The target is the Thioesterase putative domain-containing protein from Moraxella.

Target sequence: MMKPLSYFLDRIPAASSLDIRVLEHDASCVRLLLPYQGNTNHHQTMFGGSLSLATTLAGWAILYENVPKVDGNIVIKSSQMRYLAPAPSDVEVVAELDDMDCQSVKEAFERFGRARVNVVCRLYCDQKDVGHFSGIYVAIKPNDTHQ

Starting minibinder: MTKAEKREKLKKLFIRGRAMGLTQYQAKQFVQFEAEELHPEALAAFSNAELNELVREWDRELQ

Here is the predicted structure of the unmutated complex.
Amino acid sequence: MMKPLSYFLDRIPAASSLDIRVLEHDASCVRLLLPYQGNTNHHQTMFGGSLSLATTLAGWAILYENVPKVDGNIVIKSSQMRYLAPAPSDVEVVAELDDMDCQSVKEAFERFGRARVNVVCRLYCDQKDVGHFSGIYVAIKPNDTHQ
Amino acid sequence: MTKAEKREKLKKLFIRGRAMGLTQYQAKQFVQFEAEELHPEALAAFSNAELNELVREWDRELQ
């Protein structure tokens, strides 16, 4: 039985500390809510570190949605974040994969026991674009020495 | 190395993957994993969207 996404999110203390909520999730889209309360900077806008964490988790999650047999063995190799505007309220983080990326990660994980994907996320505050994230993730089959 | 030479490095890996019997999707992953080791500068020269378009183009050329 593959574990649901919430199983892993509940076991990441940083995500719980930021009160990150899942609004929707499937193989093509993950939408998270990063609440303003508890995530402010000293200028009364969203803390950049919280934004980076939320986008990192969204990219992690959409890869998990595509290869749940990974059993949480997903690592981020690199990322870039571009902050476009301050966020004075709740932020929605949207990770999306097109059909080629969805298919390539599924087939590679099955064929090679590993898959690589570049996930892009957009950040929205009050329906306005406040940031862009790009992350490179790798999913690797769990070590058979424990199985 | 020029961008055209970088593209050619990736194309050769894609063709090798397809010749091994990989699907176009598996061959894309093969290119990414191999180039990360052999030609990281070539892999870095193309966005994911650009690489996806190249994979589609290369696969059509092989049909």

All structures and binding effects described here are computed, and none are measured.

## Design 1

The parent, meaning the best design so far, is the starting binder. Its Gln29, on helix 2, hydrogen-bonds to the target's Ser104 and Arg116 backbone and lies against Ala108, Ala115 and Arg116. Does Q29N tighten or loosen predicted binding?

Result: Loosened greatly, by the look of it. No reliable pose emerges; the shorter amide may fall short of its partners in this parent.

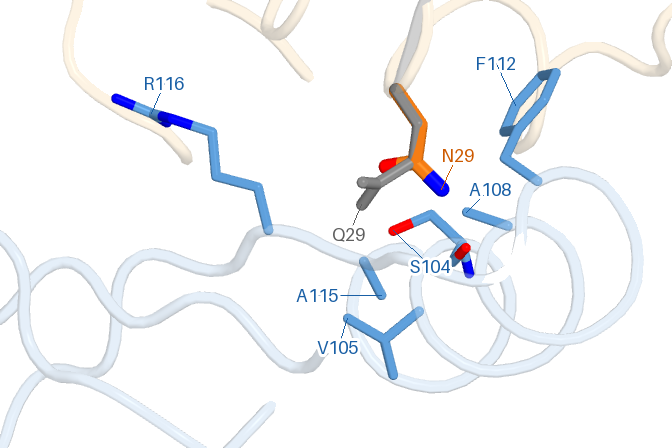
Q29N overlaid on the parent's pose near Ser104 and Arg116, with the old side chain gray, the new orange and target residues blue. Throughout, dashed lines are the polar contacts of just the one model drawn; the text follows the consensus of the predictions, so the two can differ.

## Design 2

Binder Glu36, on helix 2, forms salt bridges with target Lys77 and Arg116. Is E36Q a predicted upgrade?

Result: No, it's a large downgrade. The binder cannot be placed confidently, plausibly because a neutral amide cannot replace those charge pairs.

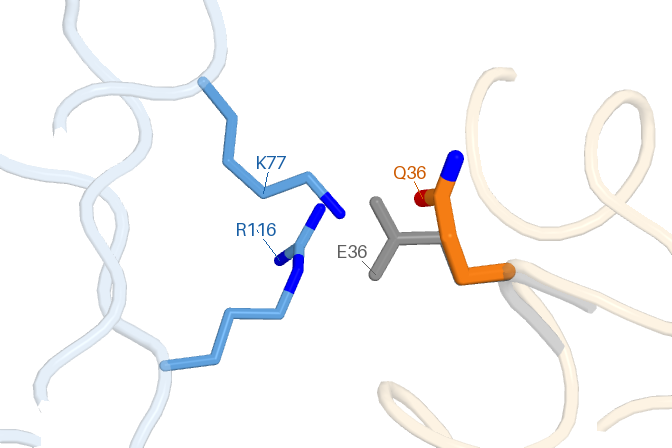
E36Q overlaid on the parent's pose near Lys77 and Arg116.

## Design 3

Binder Arg56, on helix 4, rests against target Met100. What is the computed verdict on R56S?

Result: Highly detrimental. The pose becomes uncertain, perhaps because serine is too short to cover the methionine.

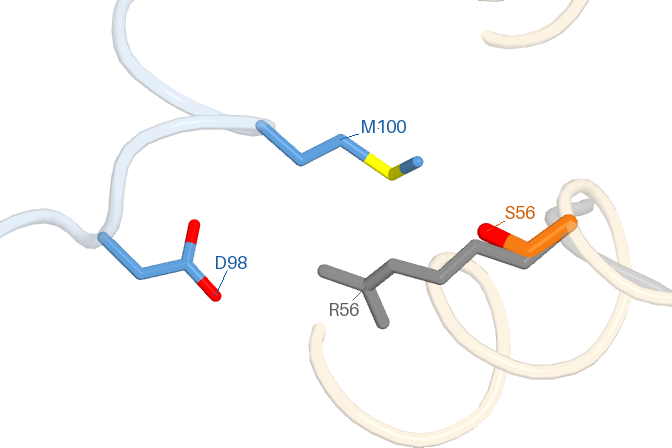
R56S overlaid on the parent's pose near Asp98 and Met100.

## Design 4

Binder Tyr25, on helix 2, spreads across target Met100, Gln103, Ser104 and Glu107. How does Y25A affect modelled affinity?

Result: It decreases sharply, with no dependable pose. A methyl group probably cannot cover the surface that the ring does.

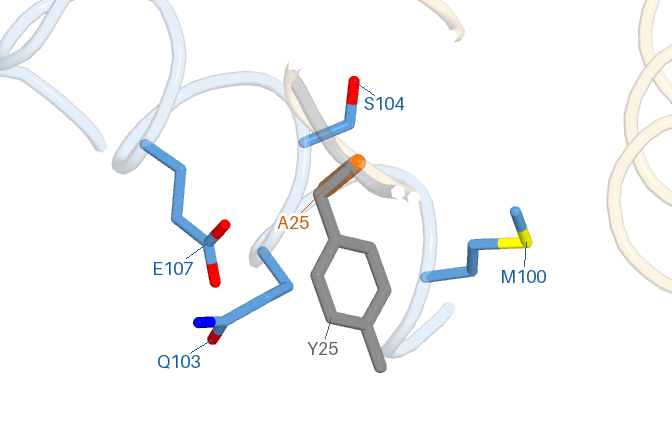
Y25A beside Met100, Gln103, Ser104 and Glu107.

## Design 5

Binder Gln32, on helix 2, leans on target Arg116. What consequence does Q32L have for binding?

Result: Predicted binding becomes stronger, and this is the new parent. Leucine keeps the contact, and binder Tyr25 gains a backbone hydrogen bond with target Ser104. A nonpolar side chain may suit the arginine's hydrocarbon stem better.

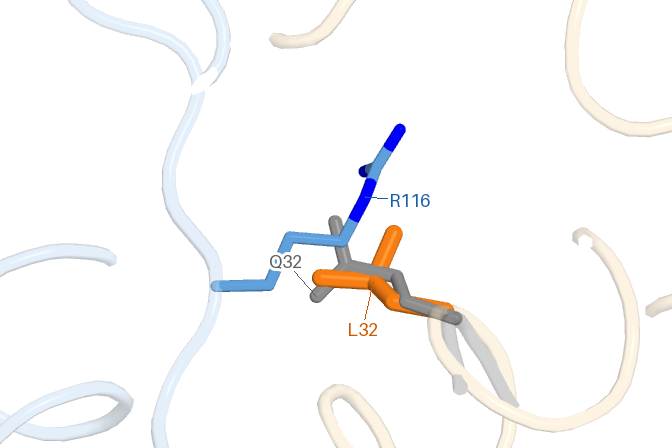
Q32L beside Arg116.

## Design 6

Binder Thr2, in a loop, has no lasting target contact, while Tyr25 covers the target's Met100-to-Glu107 patch. Does T2S+Y25A improve predicted binding?

Result: No, it declines steeply. Ser2 makes no lasting contact either, and Ala25 keeps the tyrosine's contacts except Met100. Given design 4, the missing ring is the likelier cause.

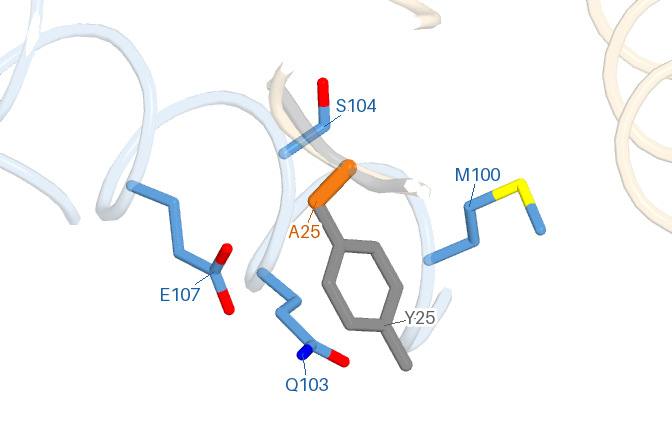
Y25A with Met100, Gln103, Ser104 and Glu107.

## Design 7

Binder Gln29 links target Ser104 to the Arg116 backbone. With Q29E, is modelled binding tightened or loosened?

Result: Seemingly neither, so the parent stays. Glutamate keeps the bond to the Arg116 backbone but loses the Ser104 bond and Ala115 contact. Binder Tyr25 also loses its Ser104 bond, while binder Lys28 gains contact with target Met100. The gains and losses may cancel.

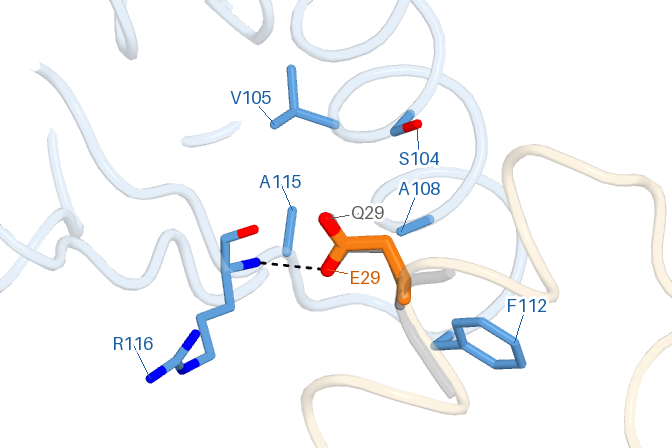
Q29E near Ser104, Ala108 and Arg116.

## Design 8

Binder Leu22, in a loop, sits against target Phe112. Is L22V an upgrade in predicted binding?

Result: No, it's a major downgrade. Valine only grazes target Arg111 and Phe112, suggesting that it is too short for this hydrophobic contact.

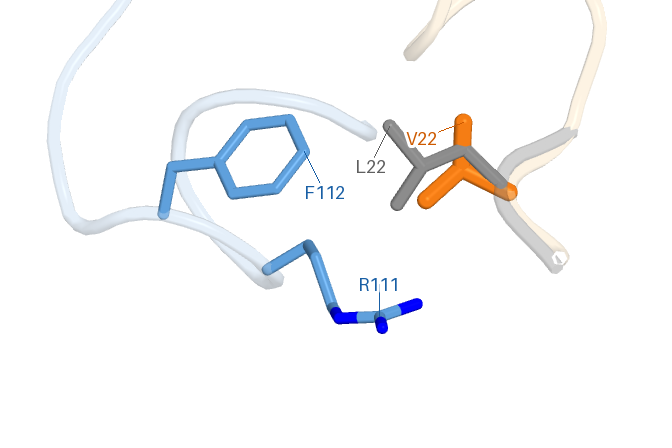
L22V beside Arg111 and Phe112.

## Design 9

In the Leu32 parent, binder Gln29 still bonds to target Ser104 and the Arg116 backbone. What is the computed verdict on Q29N here?

Result: Beneficial, and it becomes the parent. Asparagine keeps both hydrogen bonds and the Ala108 contact, though not the packing against Ala115 and Arg116. Binder Phe33 now reaches target Val138. Only Leu32 distinguishes this from design 1, so it may steady a pose in which the shorter amide fits.

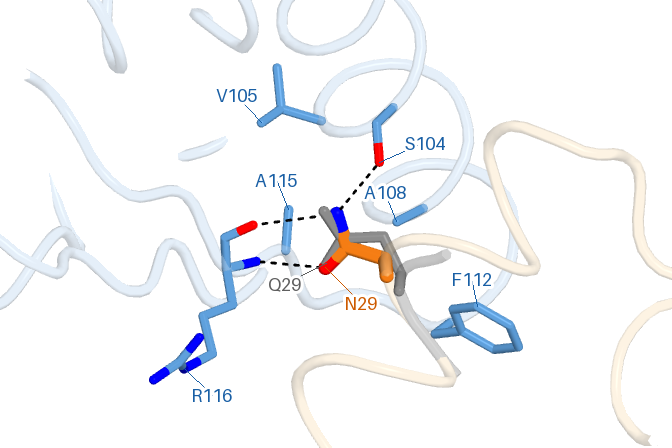
Q29N near Ser104, Ala108 and Arg116.

## Design 10

On binder helix 2, Lys28 forms a salt bridge with target Asp101, and Leu32 rests on target Arg116. How does K28D+L32Q affect predicted affinity?

Result: It decreases greatly, leaving no trustworthy pose. Asp28 would face a like charge, and Gln32 with Asn29 recreates the pairing of design 1. Either could be responsible.

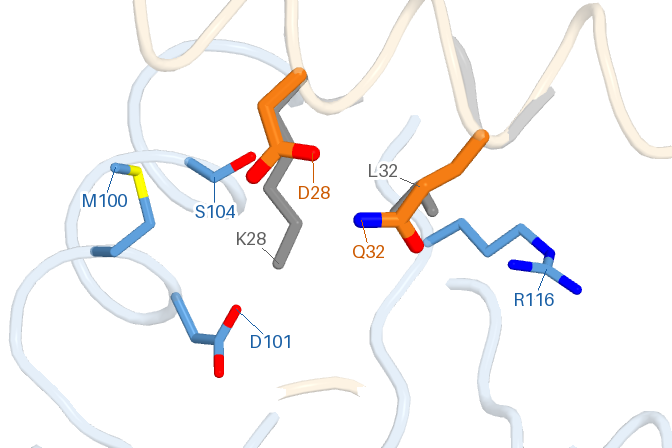
K28D+L32Q overlaid on the parent's pose near Asp101 and Arg116.

## Design 11

Binder Tyr25 contacts target Met100, Gln103, Ser104 and Glu107. What consequence does Y25H have?

Result: Predicted binding becomes much weaker, and the placement is uncertain. Histidine's smaller, more polar ring apparently cannot stand in for tyrosine's.

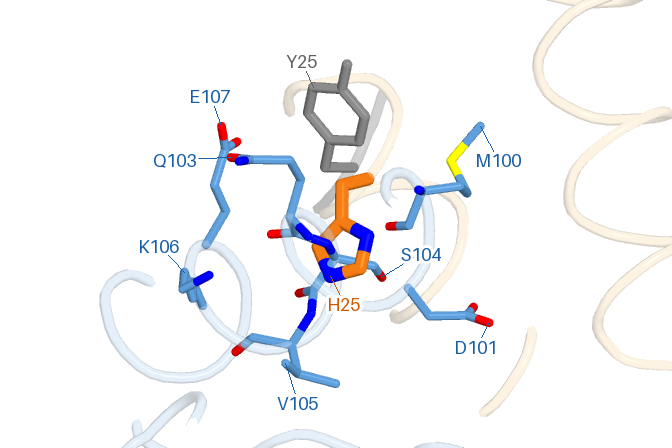
Y25H overlaid on the parent's pose near Met100, Gln103, Ser104 and Glu107.

## Design 12

Binder Lys28 pairs with target Asp101. Does K28A improve modelled binding over the parent?

Result: No, it declines heavily, with no convincing pose. Alanine introduces no repulsion, so losing the lysine's charge and reach seems damaging in itself.

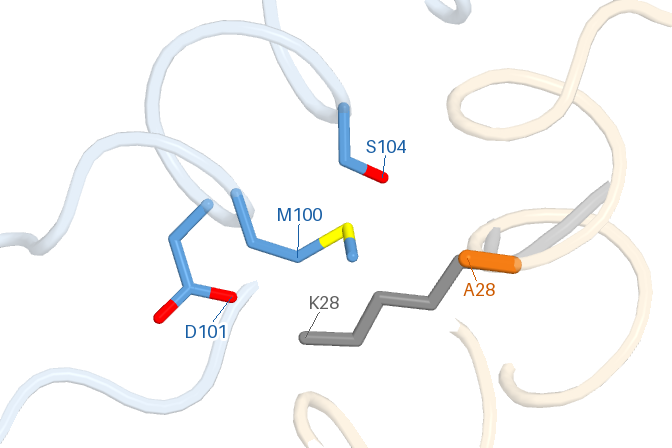
K28A overlaid on the parent's pose near Met100, Asp101 and Ser104.

## Design 13

On binder helix 2, Gln26 touches target Glu107, Arg111 and Phe112, while Phe33 covers the target's strand residues Arg114, Ala115, Arg116 and Val138. Does Q26H+F33Q tighten or loosen predicted binding?

Result: Loosened greatly, it appears, with no reliable pose. Losing the phenyl ring is a plausible cause, but the two edits cannot be separated.

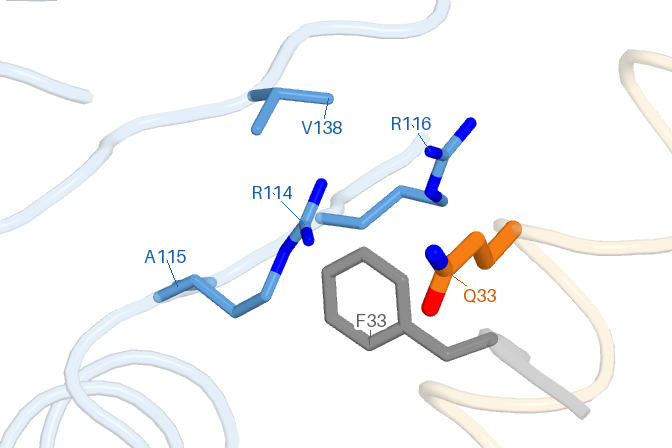
F33Q beside Arg114, Ala115, Arg116 and Val138.

## Design 14

Binder Leu22 now nestles against target Arg111 and Phe112. Is L22W a predicted upgrade?

Result: No, it's a severe downgrade, and no clear pose forms. Tryptophan may be too bulky; together with valine's result, this suggests a narrow size preference.

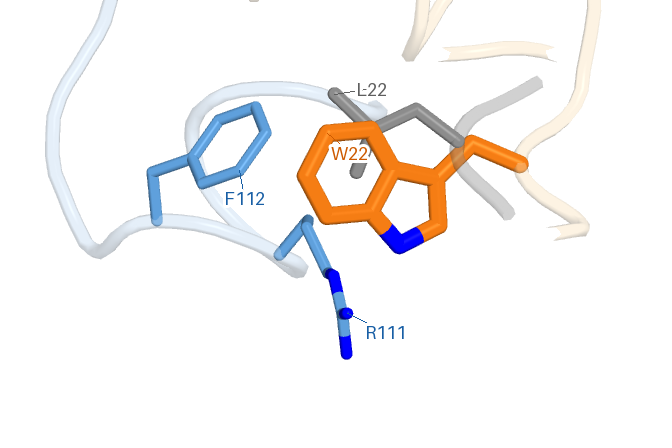
L22W beside Arg111 and Phe112.

## Design 15

On binder helix 2, Gln24 only brushes target Met100, and Gln26 lies against target Glu107, Arg111 and Phe112. What is the computed verdict on Q24M+Q26E?

Result: Beneficial, and both edits carry forward. Met24 settles against Met100, and Glu26 keeps the glutamine's contacts while adding a salt bridge to Arg111. These gains seem to outweigh the like charge of nearby Glu107 and a lost salt bridge between binder Arg56 and target Asp98. Neither edit can be credited alone.

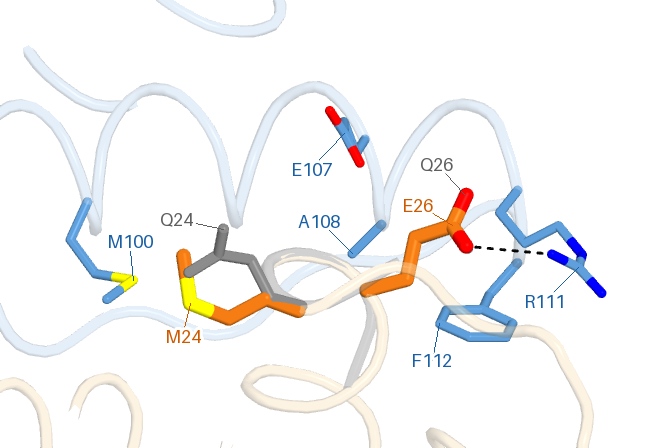
Q24M+Q26E near Met100, Glu107, Arg111 and Phe112.

## Design 16

In this parent, binder Glu36 forms a salt bridge with target Arg116. How does E36K affect predicted affinity?

Result: It decreases. Lysine still touches Arg116, but probably trades attraction for repulsion. Like design 2, this points to a preference for negative charge, although the contacts do not explain why the loss here is milder.

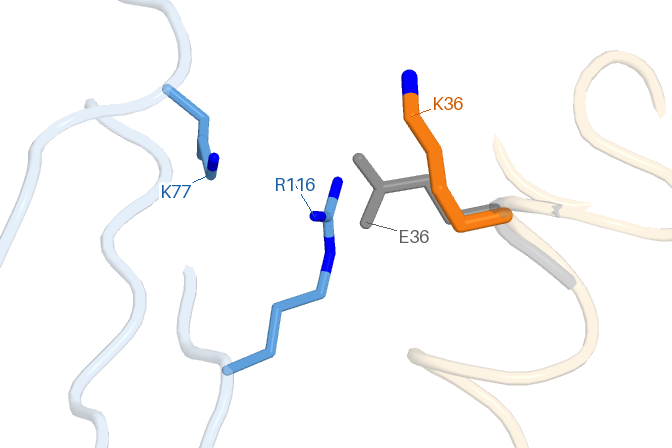
E36K near Lys77 and Arg116.

## Design 17

Binder Leu22 and Glu26 both contact target Arg111 and Phe112, with Glu26 forming a salt bridge to the arginine and also touching Glu107. What consequence does L22I+E26D have?

Result: Predicted binding becomes much weaker. Both new residues keep their partners, including the salt bridge, so the contacts do not explain the loss or show which edit causes it.

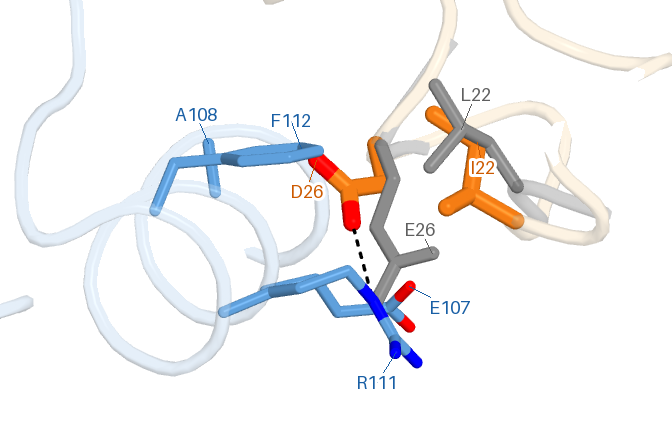
L22I+E26D near Glu107, Arg111 and Phe112.

## Design 18

Binder Tyr25 still spans target Met100, Gln103, Ser104 and Glu107. Does Y25N improve modelled binding?

Result: No, it declines sharply. Asparagine adds a hydrogen bond to Glu107 but, like alanine, loses Met100. Broad coverage seems to matter more here than an extra polar bond.

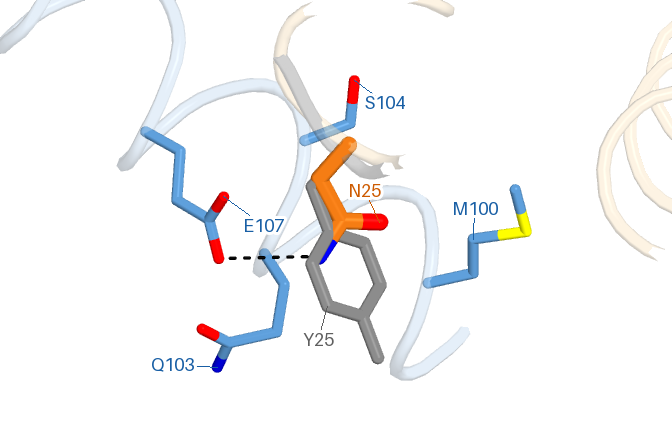
Y25N beside Met100, Gln103, Ser104 and Glu107.

## Design 19

Binder Phe33 lies over target Arg114, Ala115, Arg116 and Val138. With F33D, is predicted binding tightened or loosened?

Result: Loosened greatly, by the look of it. Aspartate forms salt bridges with both arginines, and binder Asn29 and Glu36 gain packing against Arg116, but position 33 loses Ala115 and Val138. Charge pairing apparently cannot replace the ring's nonpolar surface.

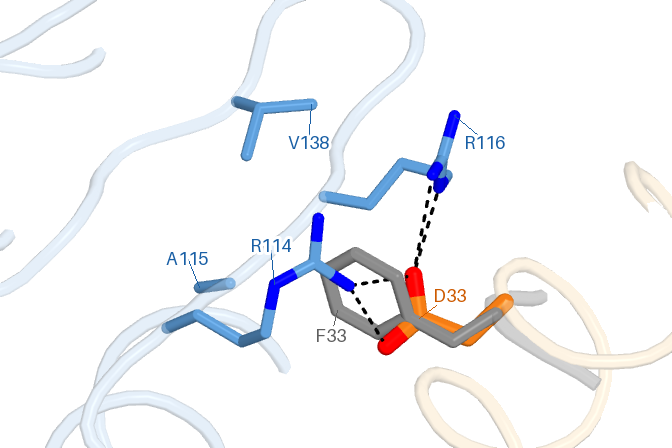
F33D beside Arg114, Ala115, Arg116 and Val138.

## What the target wants

The best design is design 15, which carries Q24M+Q26E+Q29N+Q32L and is predicted to bind far better than the start, with a confidently modelled interface.

Final sequence: MTKAEKREKLKKLFIRGRAMGLTMYEAKNFVLFEAEELHPEALAAFSNAELNELVREWDRELQ

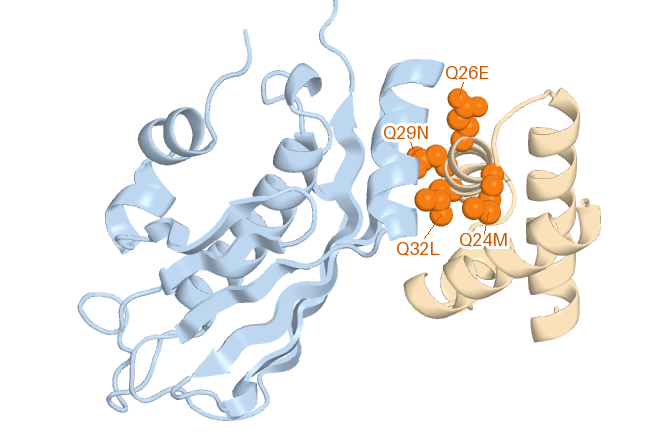
The final complex, with the target pale blue, the binder pale orange and side chains that differ from the start as orange spheres.

The predictions favor broad packing from binder helix 2 and the loop before it. That means large aromatic rings at Tyr25, over the target's Met100-to-Glu107 patch, and at Phe33, over its strand surface, with leucines at 22 against target Phe112 and at 32 against target Arg116. At binder position 29, they favor an amide that bonds to target Ser104 and the Arg116 backbone, with asparagine ahead only when Leu32 is present.

They also favor complementary charges: binder Lys28 for target Asp101, and binder Glu36 for target Arg116. Binder Met24 and Glu26, facing target Met100 and Arg111, help as a pair. On binder helix 4, the long Arg56 is preferred to serine against target Met100, while Asn48 and Asn52 bond to target Asp101 but remain untested.

The predictions argue against shrinking or enlarging Leu22, removing or reversing the charges at 28 and 36, and trading either aromatic ring for a smaller side chain, even one that adds a hydrogen bond or salt bridge.